# Minibinder variants against ribosomal N-acetyltransferase YdaF (*Piscirickettsia salmonis*)

Target sequence: MHADHLIGVFNISEIVRGCFQSAYLGYYAFEPFANQGYMTQGLRLLVEHAFNTLKLHRLEANIRPENNASSKLVKKVGFQKEGYSPNYLYLDGAWRDHERWAIIVSQK

Starting design, a minibinder: SLLSFLKKSNNPKIRNYLPLMLLDPKGGLIPLPIDLERDKEGNVVSVEVDEEKFDRLSEENKERVYEAIEAGPDIPFYV

All structures and outcomes here are computed: each effect is a structure prediction model's judgement of the interface, and no experiment has confirmed any of them.

## N16D + L18R

The variant combines N16D and L18R in the binder's first strand, and its predicted affinity is essentially unchanged from the starting design, which serves as the first working design. There, N16 only grazes the target's S13 and E14, and L18 only grazes N11 and I12. Side chains with so little contact probably have little to lose, though the variant's own contacts are not clearly resolved. The working design stays as it is.

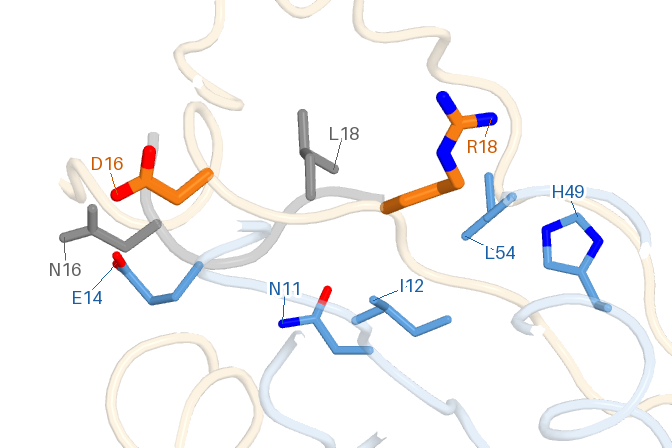
Close-up of N16D and L18R near the target's N11, I12 and E14, with the old side chains in gray, the new ones in orange and the target's residues in blue. Each close-up shows one of several predicted models, with close polar atoms joined by dashes; some don't hold up in repeat predictions, and the text doesn't count them.

## E60L + R64M

Substituting E60L and R64M, both on the binder's third helix, is predicted to weaken binding. In the working design R64 lies against the target's L6 and F30, while E60 makes only slight contact with H5. Both substitutions remove a charge, and the loss of arginine's long, charged side chain beside F30 may matter, but the pair is not separated and the variant has no clear modelled pose. Neither substitution is kept.

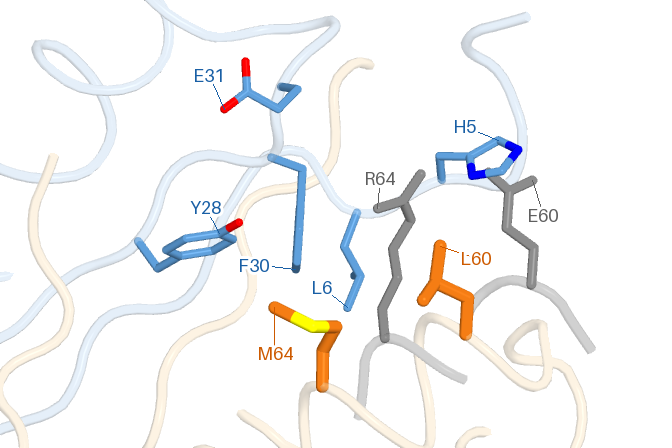
Close-up of E60L and R64M, with the target's H5, L6 and F30.

## Y17F + L20F

With Y17F and L20F together in the first strand, the complex is predicted to be about as stable as before. F17 now packs on the target's N11, and F20 reaches V9 as well as N11. Elsewhere, I75 on the third helix loses its packing on G26, Y27 and Y28. The gains near the strand and the losses near the helix may offset each other. The working design does not change.

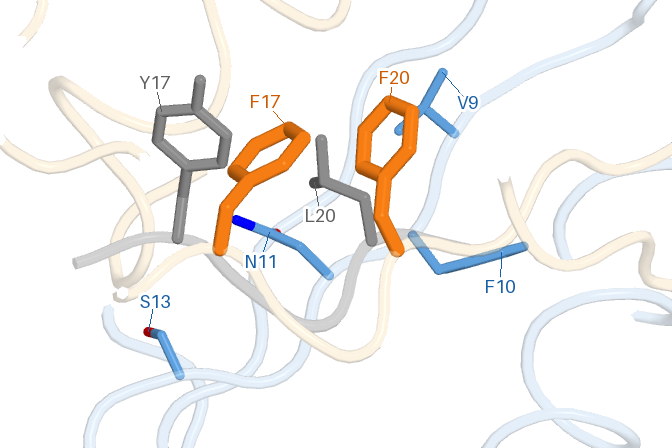
Close-up of Y17F and L20F, with the target's V9, F10 and N11.

## L22Y + F77Y

This variant carries L22Y in the first strand and F77Y in the C-terminal loop, and no real change in affinity is expected. L22 packs on the target's L6, and F77 sits on L89 and L91, so both substitutions add a hydroxyl to a side chain facing greasy residues. The model gives no dependable view of the new contacts, so why this is tolerated stays open. The original residues remain.

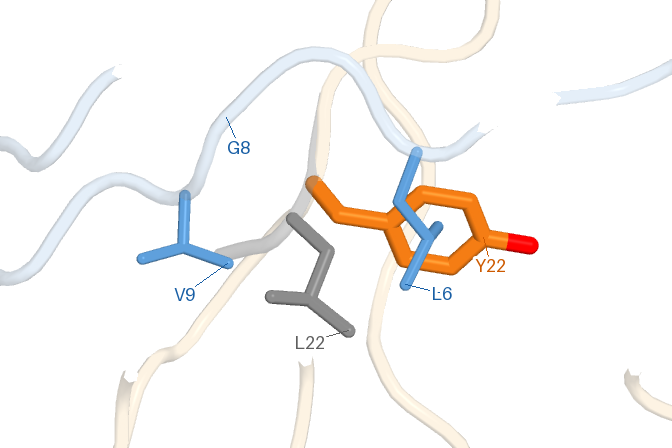
Close-up of L22Y, with the target's L6, G8 and V9.

## M21P + P25G

M21P in the first strand and P25G in the loop after it leave predicted affinity about where it was. That is surprising on paper: M21 pairs backbone to backbone with the target's F10 and packs on L46 and H49, while P25 packs on H5 and I7. Proline has no backbone NH to offer a neighboring strand. With the variant's contacts unresolved, the result has no structural explanation. M21 and P25 stay.

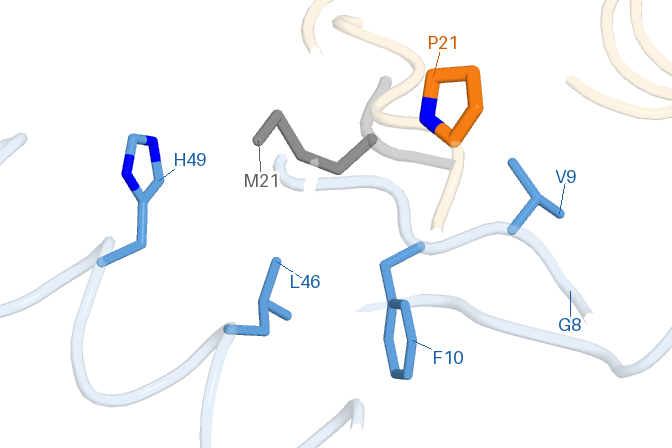
Close-up of M21P near the target's F10, L46 and H49, with the variant laid onto the earlier design's pose.

## N61R + R64E

The substitutions N61R and R64E, neighbors on the third helix, are together predicted to destabilize the complex. The N61 side chain hydrogen-bonds to the backbone of the target's L6 and packs on that residue; R64 covers L6 and F30. One substitution replaces a compact amide with a bulky cation, and the other reverses a charge, which may disturb this small patch. Which one does the harm cannot be told, and the working design keeps N61 and R64.

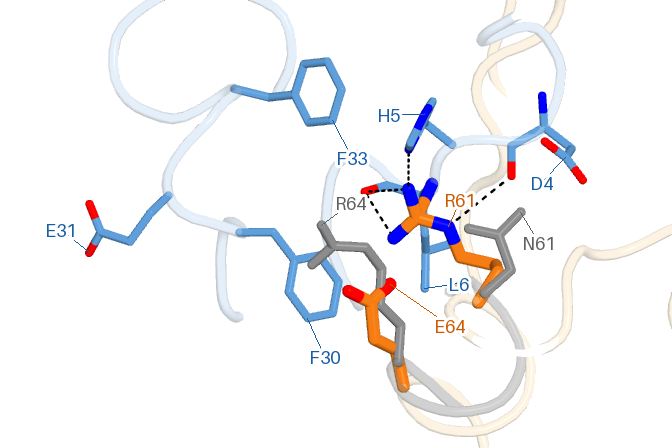
Close-up of N61R and R64E, with the target's D4, L6 and F30.

## L23E + R64D

Combining L23E in the first strand with R64D on the third helix is expected to reduce affinity. L23 pairs through its backbone with the target's I7 and G8, and its side chain packs on I7, F10, Y38 and G42. A charged glutamate is a poor match for that largely hydrophobic pocket, which plausibly contributes, although R64D also alters the contact with L6 and F30. Neither substitution goes forward.

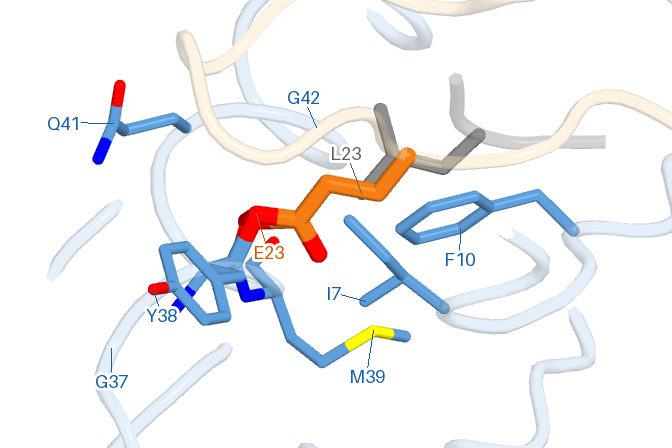
Close-up of L23E, with the target's I7, F10, Y38 and G42.

## Y17W + L18Q

For Y17W and L18Q, adjacent in the first strand, predicted affinity holds steady. The contacts look richer: W17 packs on the target's N11 and S13, and Q18 pairs backbone to backbone with I12 while touching I15 and L54. Those additions do not translate into a better prediction, and the contacts alone do not say why. The working design keeps Y17 and L18.

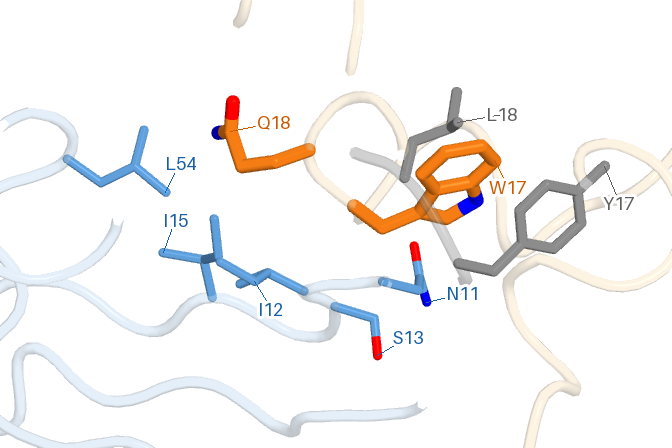
Close-up of Y17W and L18Q, with the target's N11, I12, S13 and L54.

## M21N + V79L

The next variant pairs M21N in the first strand with V79L at the C-terminus, and predicted affinity is higher. N21 keeps the backbone pairing with the target's F10 and the packing on L46, but gives up H49. L79 stays against Y27 and I63, loses G26, and gains a backbone pairing with the target's own R64. That added pairing may help, though the two substitutions are not tested apart. Both join the working design.

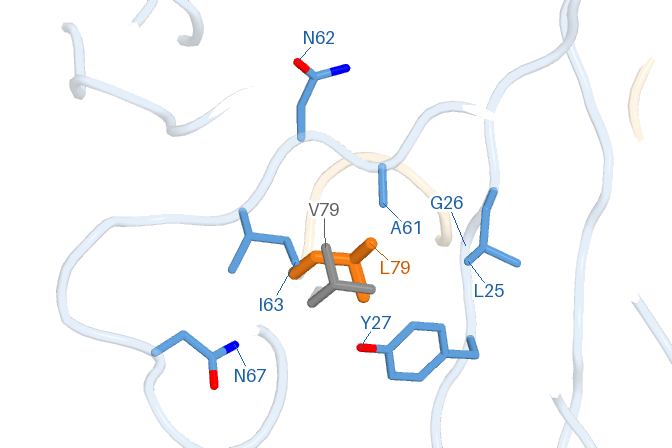
Close-up of V79L, with the target's G26, Y27 and I63.

## L22Y + L79W

Adding L22Y and L79W to the new working design is predicted to weaken binding. L22 now packs on the target's L6, V9 and F30, and L79 holds Y27 and I63 while pairing with the target's R64. Tryptophan is much larger than leucine and may not fit where L79 sits, but no clear pose is available to check this. L22 and L79 are retained.

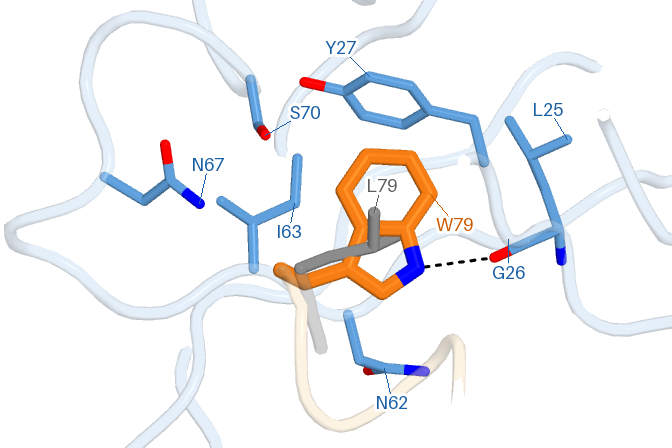
Close-up of L79W, with the target's G26, Y27, I63 and N67.

## L22M + N61V

A variant with L22M in the first strand and N61V on the third helix comes out with lower predicted affinity. N61's side chain hydrogen-bonds to the backbone of the target's D4 and L6, and valine cannot make such bonds. That loss is a likely contributor, while L22M, a swap between two hydrophobic residues, is the milder change chemically. The two are not separated, and neither is adopted.

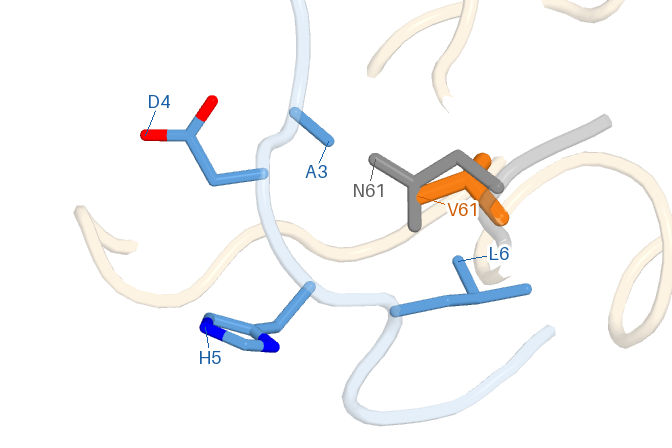
Close-up of N61V, with the target's D4, H5 and L6.

## L22D + D24Q

L22D and D24Q, close together near the end of the first strand, are jointly predicted to destabilize the complex. L22 packs on the target's L6, V9 and F30, all hydrophobic, whereas D24 merely brushes A3 and H5. Placing a charge at position 22 is the more probable cause, since it sets aspartate against a greasy surface. The working design is unaltered.

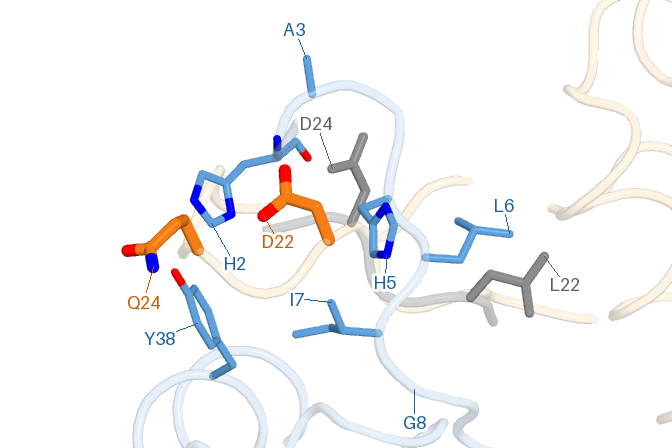
Close-up of L22D and D24Q near the target's A3, H5 and L6, with the variant laid onto the earlier design's pose.

## P19F + P33E

This variant places P19F in the first strand and P33E in the second, and the pair is predicted to strengthen binding by a large margin. P19 had only slight contact with the target; F19 pairs through its backbone with F10 and packs on L45, L46 and H49. P33 touched nothing, and E33 now comes near H49. The binder also shifts, so that Y17 pairs with I12 while N21 gives up its pairing with F10. The large hydrophobic ring against L45 and L46 is a plausible source of the gain, but E33's share is unknown. Both substitutions are carried forward.

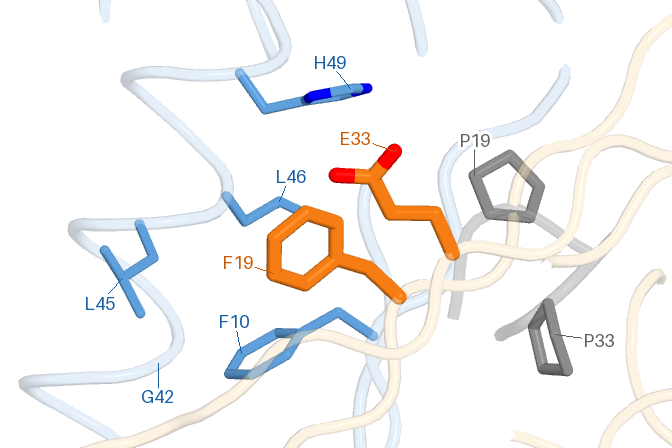
Close-up of P19F and P33E near the target's F10, L45, L46 and H49, with the old binder laid onto the new pose.

## Y17L + R64P

Y17L and R64P, one in the first strand and one on the third helix, together are expected to reduce affinity. L17 keeps its backbone pairing with the target's I12 but no longer packs on I15 and L54. P64 still touches F30 but not L6, and contacts from A68 and I75 on the same helix also fall away. Both new side chains are smaller and appear to cover less of the target. Y17 and R64 remain.

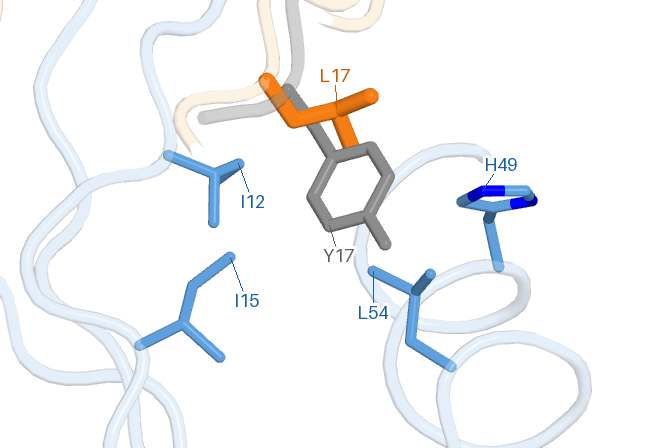
Close-up of Y17L, with the target's I12, I15 and L54.

## N21E + L23F

With N21E and L23F in the first strand, the predicted complex is less stable. Little in the contacts accounts for it: E21 keeps its backbone pairing with the target's I7 and G8 and adds packing on F10 and G42, while F23 keeps its pairing with H5 and adds I7. The one listed loss is R15's packing on I15. The working design keeps N21 and L23.

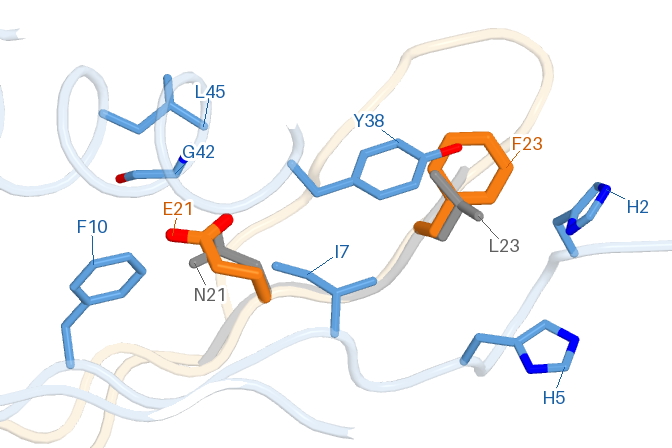
Close-up of N21E and L23F, with the target's H5, I7, F10 and Y38.

## R15Q + E33D

Predicted affinity is much lower when R15Q in the first strand and E33D in the second are combined. Q15 swaps packing on the target's I15 for a hydrogen bond to N11, and D33 no longer comes near H49. The pose moves too, costing R64 its contact with L6 and I75 its contacts with N11 and G26. Aspartate's shorter side chain may explain the lost reach to H49, but not which substitution causes the shift. R15 and E33 are kept.

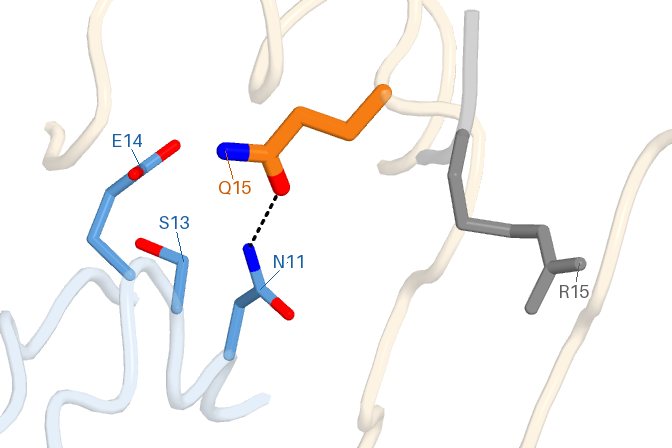
Close-up of R15Q near the target's N11, S13 and E14, with the old binder laid onto the new pose.

## Y17F + F19M

Y17F and F19M, both in the first strand, are together predicted to weaken binding severely. F17 loses the backbone pairing with the target's I12 and the packing on I15 and L54. M19 pairs with I12 instead of F10 and leaves L45, L46 and H49 for L54. Losing the aromatic ring at position 19 may let the strand settle differently, and new contacts from L23 and L29 do not make up for it. The working design stands.

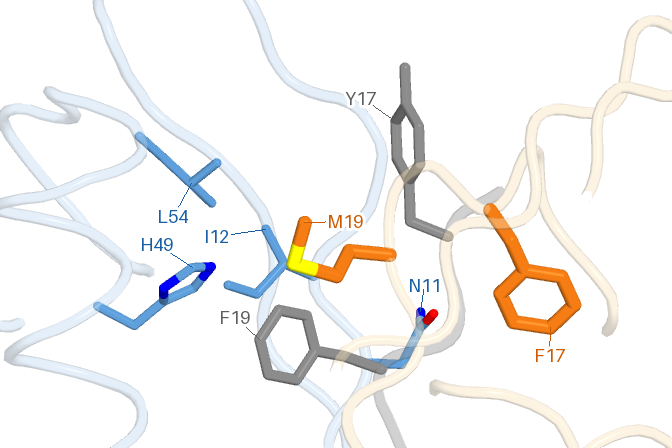
Close-up of Y17F and F19M near the target's N11, I12, H49 and L54, with the old binder laid onto the new pose.

## L22F + L57V

Here L22F in the first strand joins L57V in a loop, and the variant is predicted to stabilize the complex further. F22 still packs on the target's L6 and now covers D4 as well, while V57 only skims D4. Nearby, S58 gains a hydrogen bond to D4 and N61 packs on it. The larger aromatic side chain probably helps through its wider contact, though L57V may share the credit. Both enter the working design.

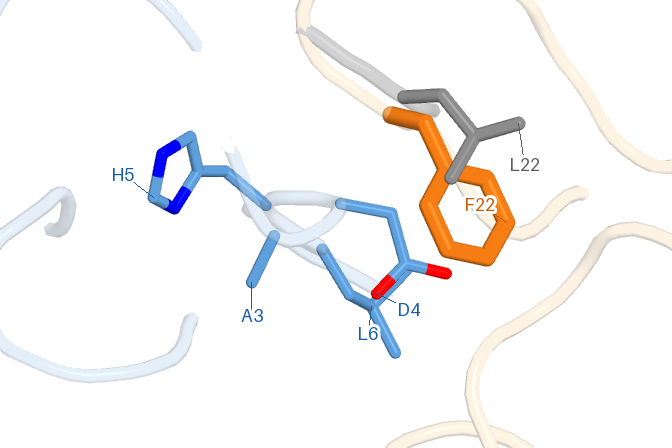
Close-up of L22F, with the target's D4, H5 and L6.

## L23F + E33L

L23F in the first strand and E33L in the second give a variant whose predicted affinity is lower. F23 keeps its backbone pairing with the target's H5 and its packing on I7 and Y38, but loses contact with F33 and the side of H5. L33 packs on H49 where E33 had hydrogen-bonded to it. Leucine cannot replace that polar contact, a likely part of the cost. L23 and E33 stay.

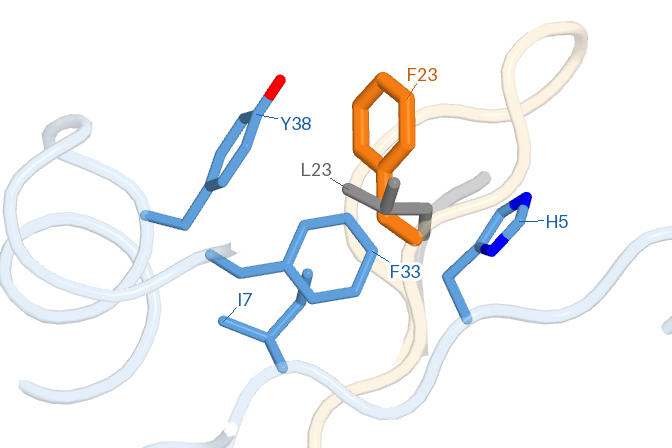
Close-up of L23F, with the target's H5, I7, F33 and Y38.

## The best design

The best design overall is the working design as it stands after L22F + L57V. It carries M21N, V79L, P19F, P33E, L22F and L57V, and its predicted affinity is far higher than that of the starting design.

Final design: SLLSFLKKSNNPKIRNYLFLNFLDPKGGLIPLEIDLERDKEGNVVSVEVDEEKFDRVSEENKERVYEAIEAGPDIPFYL

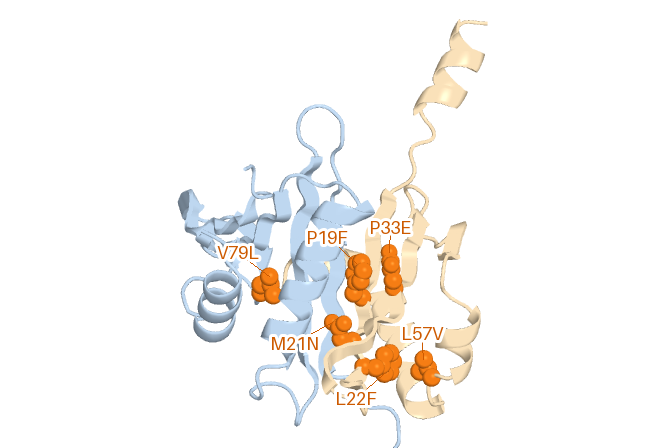
The whole final complex, with the target in pale blue, the binder in pale orange and the side chains that differ from the start shown as orange spheres.

## What this target wants from a binder

The predictions favor a first strand that pairs along the target's H5 to I12 stretch and presents hydrophobic side chains. Position 19 favors phenylalanine, packed near L46 and H49; methionine there fares badly, though alongside Y17F. Position 22 favors a hydrophobic side chain against L6, with phenylalanine in the best design; aspartate appears only in a weaker variant, and tyrosine gives mixed results. Position 23 favors leucine, since glutamate and phenylalanine both appear only in weaker variants. Tyrosine suits position 17 once F19 is in place, while positions 16, 18 and 20 tolerate the few changes tried before that.

On the third helix, N61 and R64 look worth keeping. N61 suits a compact polar side chain that can hydrogen-bond at D4 and L6, and R64 a long, positively charged one over L6 and F30. Every replacement tried at either position comes with a weaker prediction, always with a second substitution present.

At position 33, glutamate reaches H49 by a hydrogen bond, and neither aspartate nor leucine matches it in the pairs tried. Leucine at position 79 suits the surface near Y27 and I63, where tryptophan may be too large. The main things to avoid are charges facing the hydrophobic surface at positions 22 and 23, and the loss of polar contacts at D4, L6 and H49. Because substitutions were made in pairs, each of these single-position lessons remains provisional.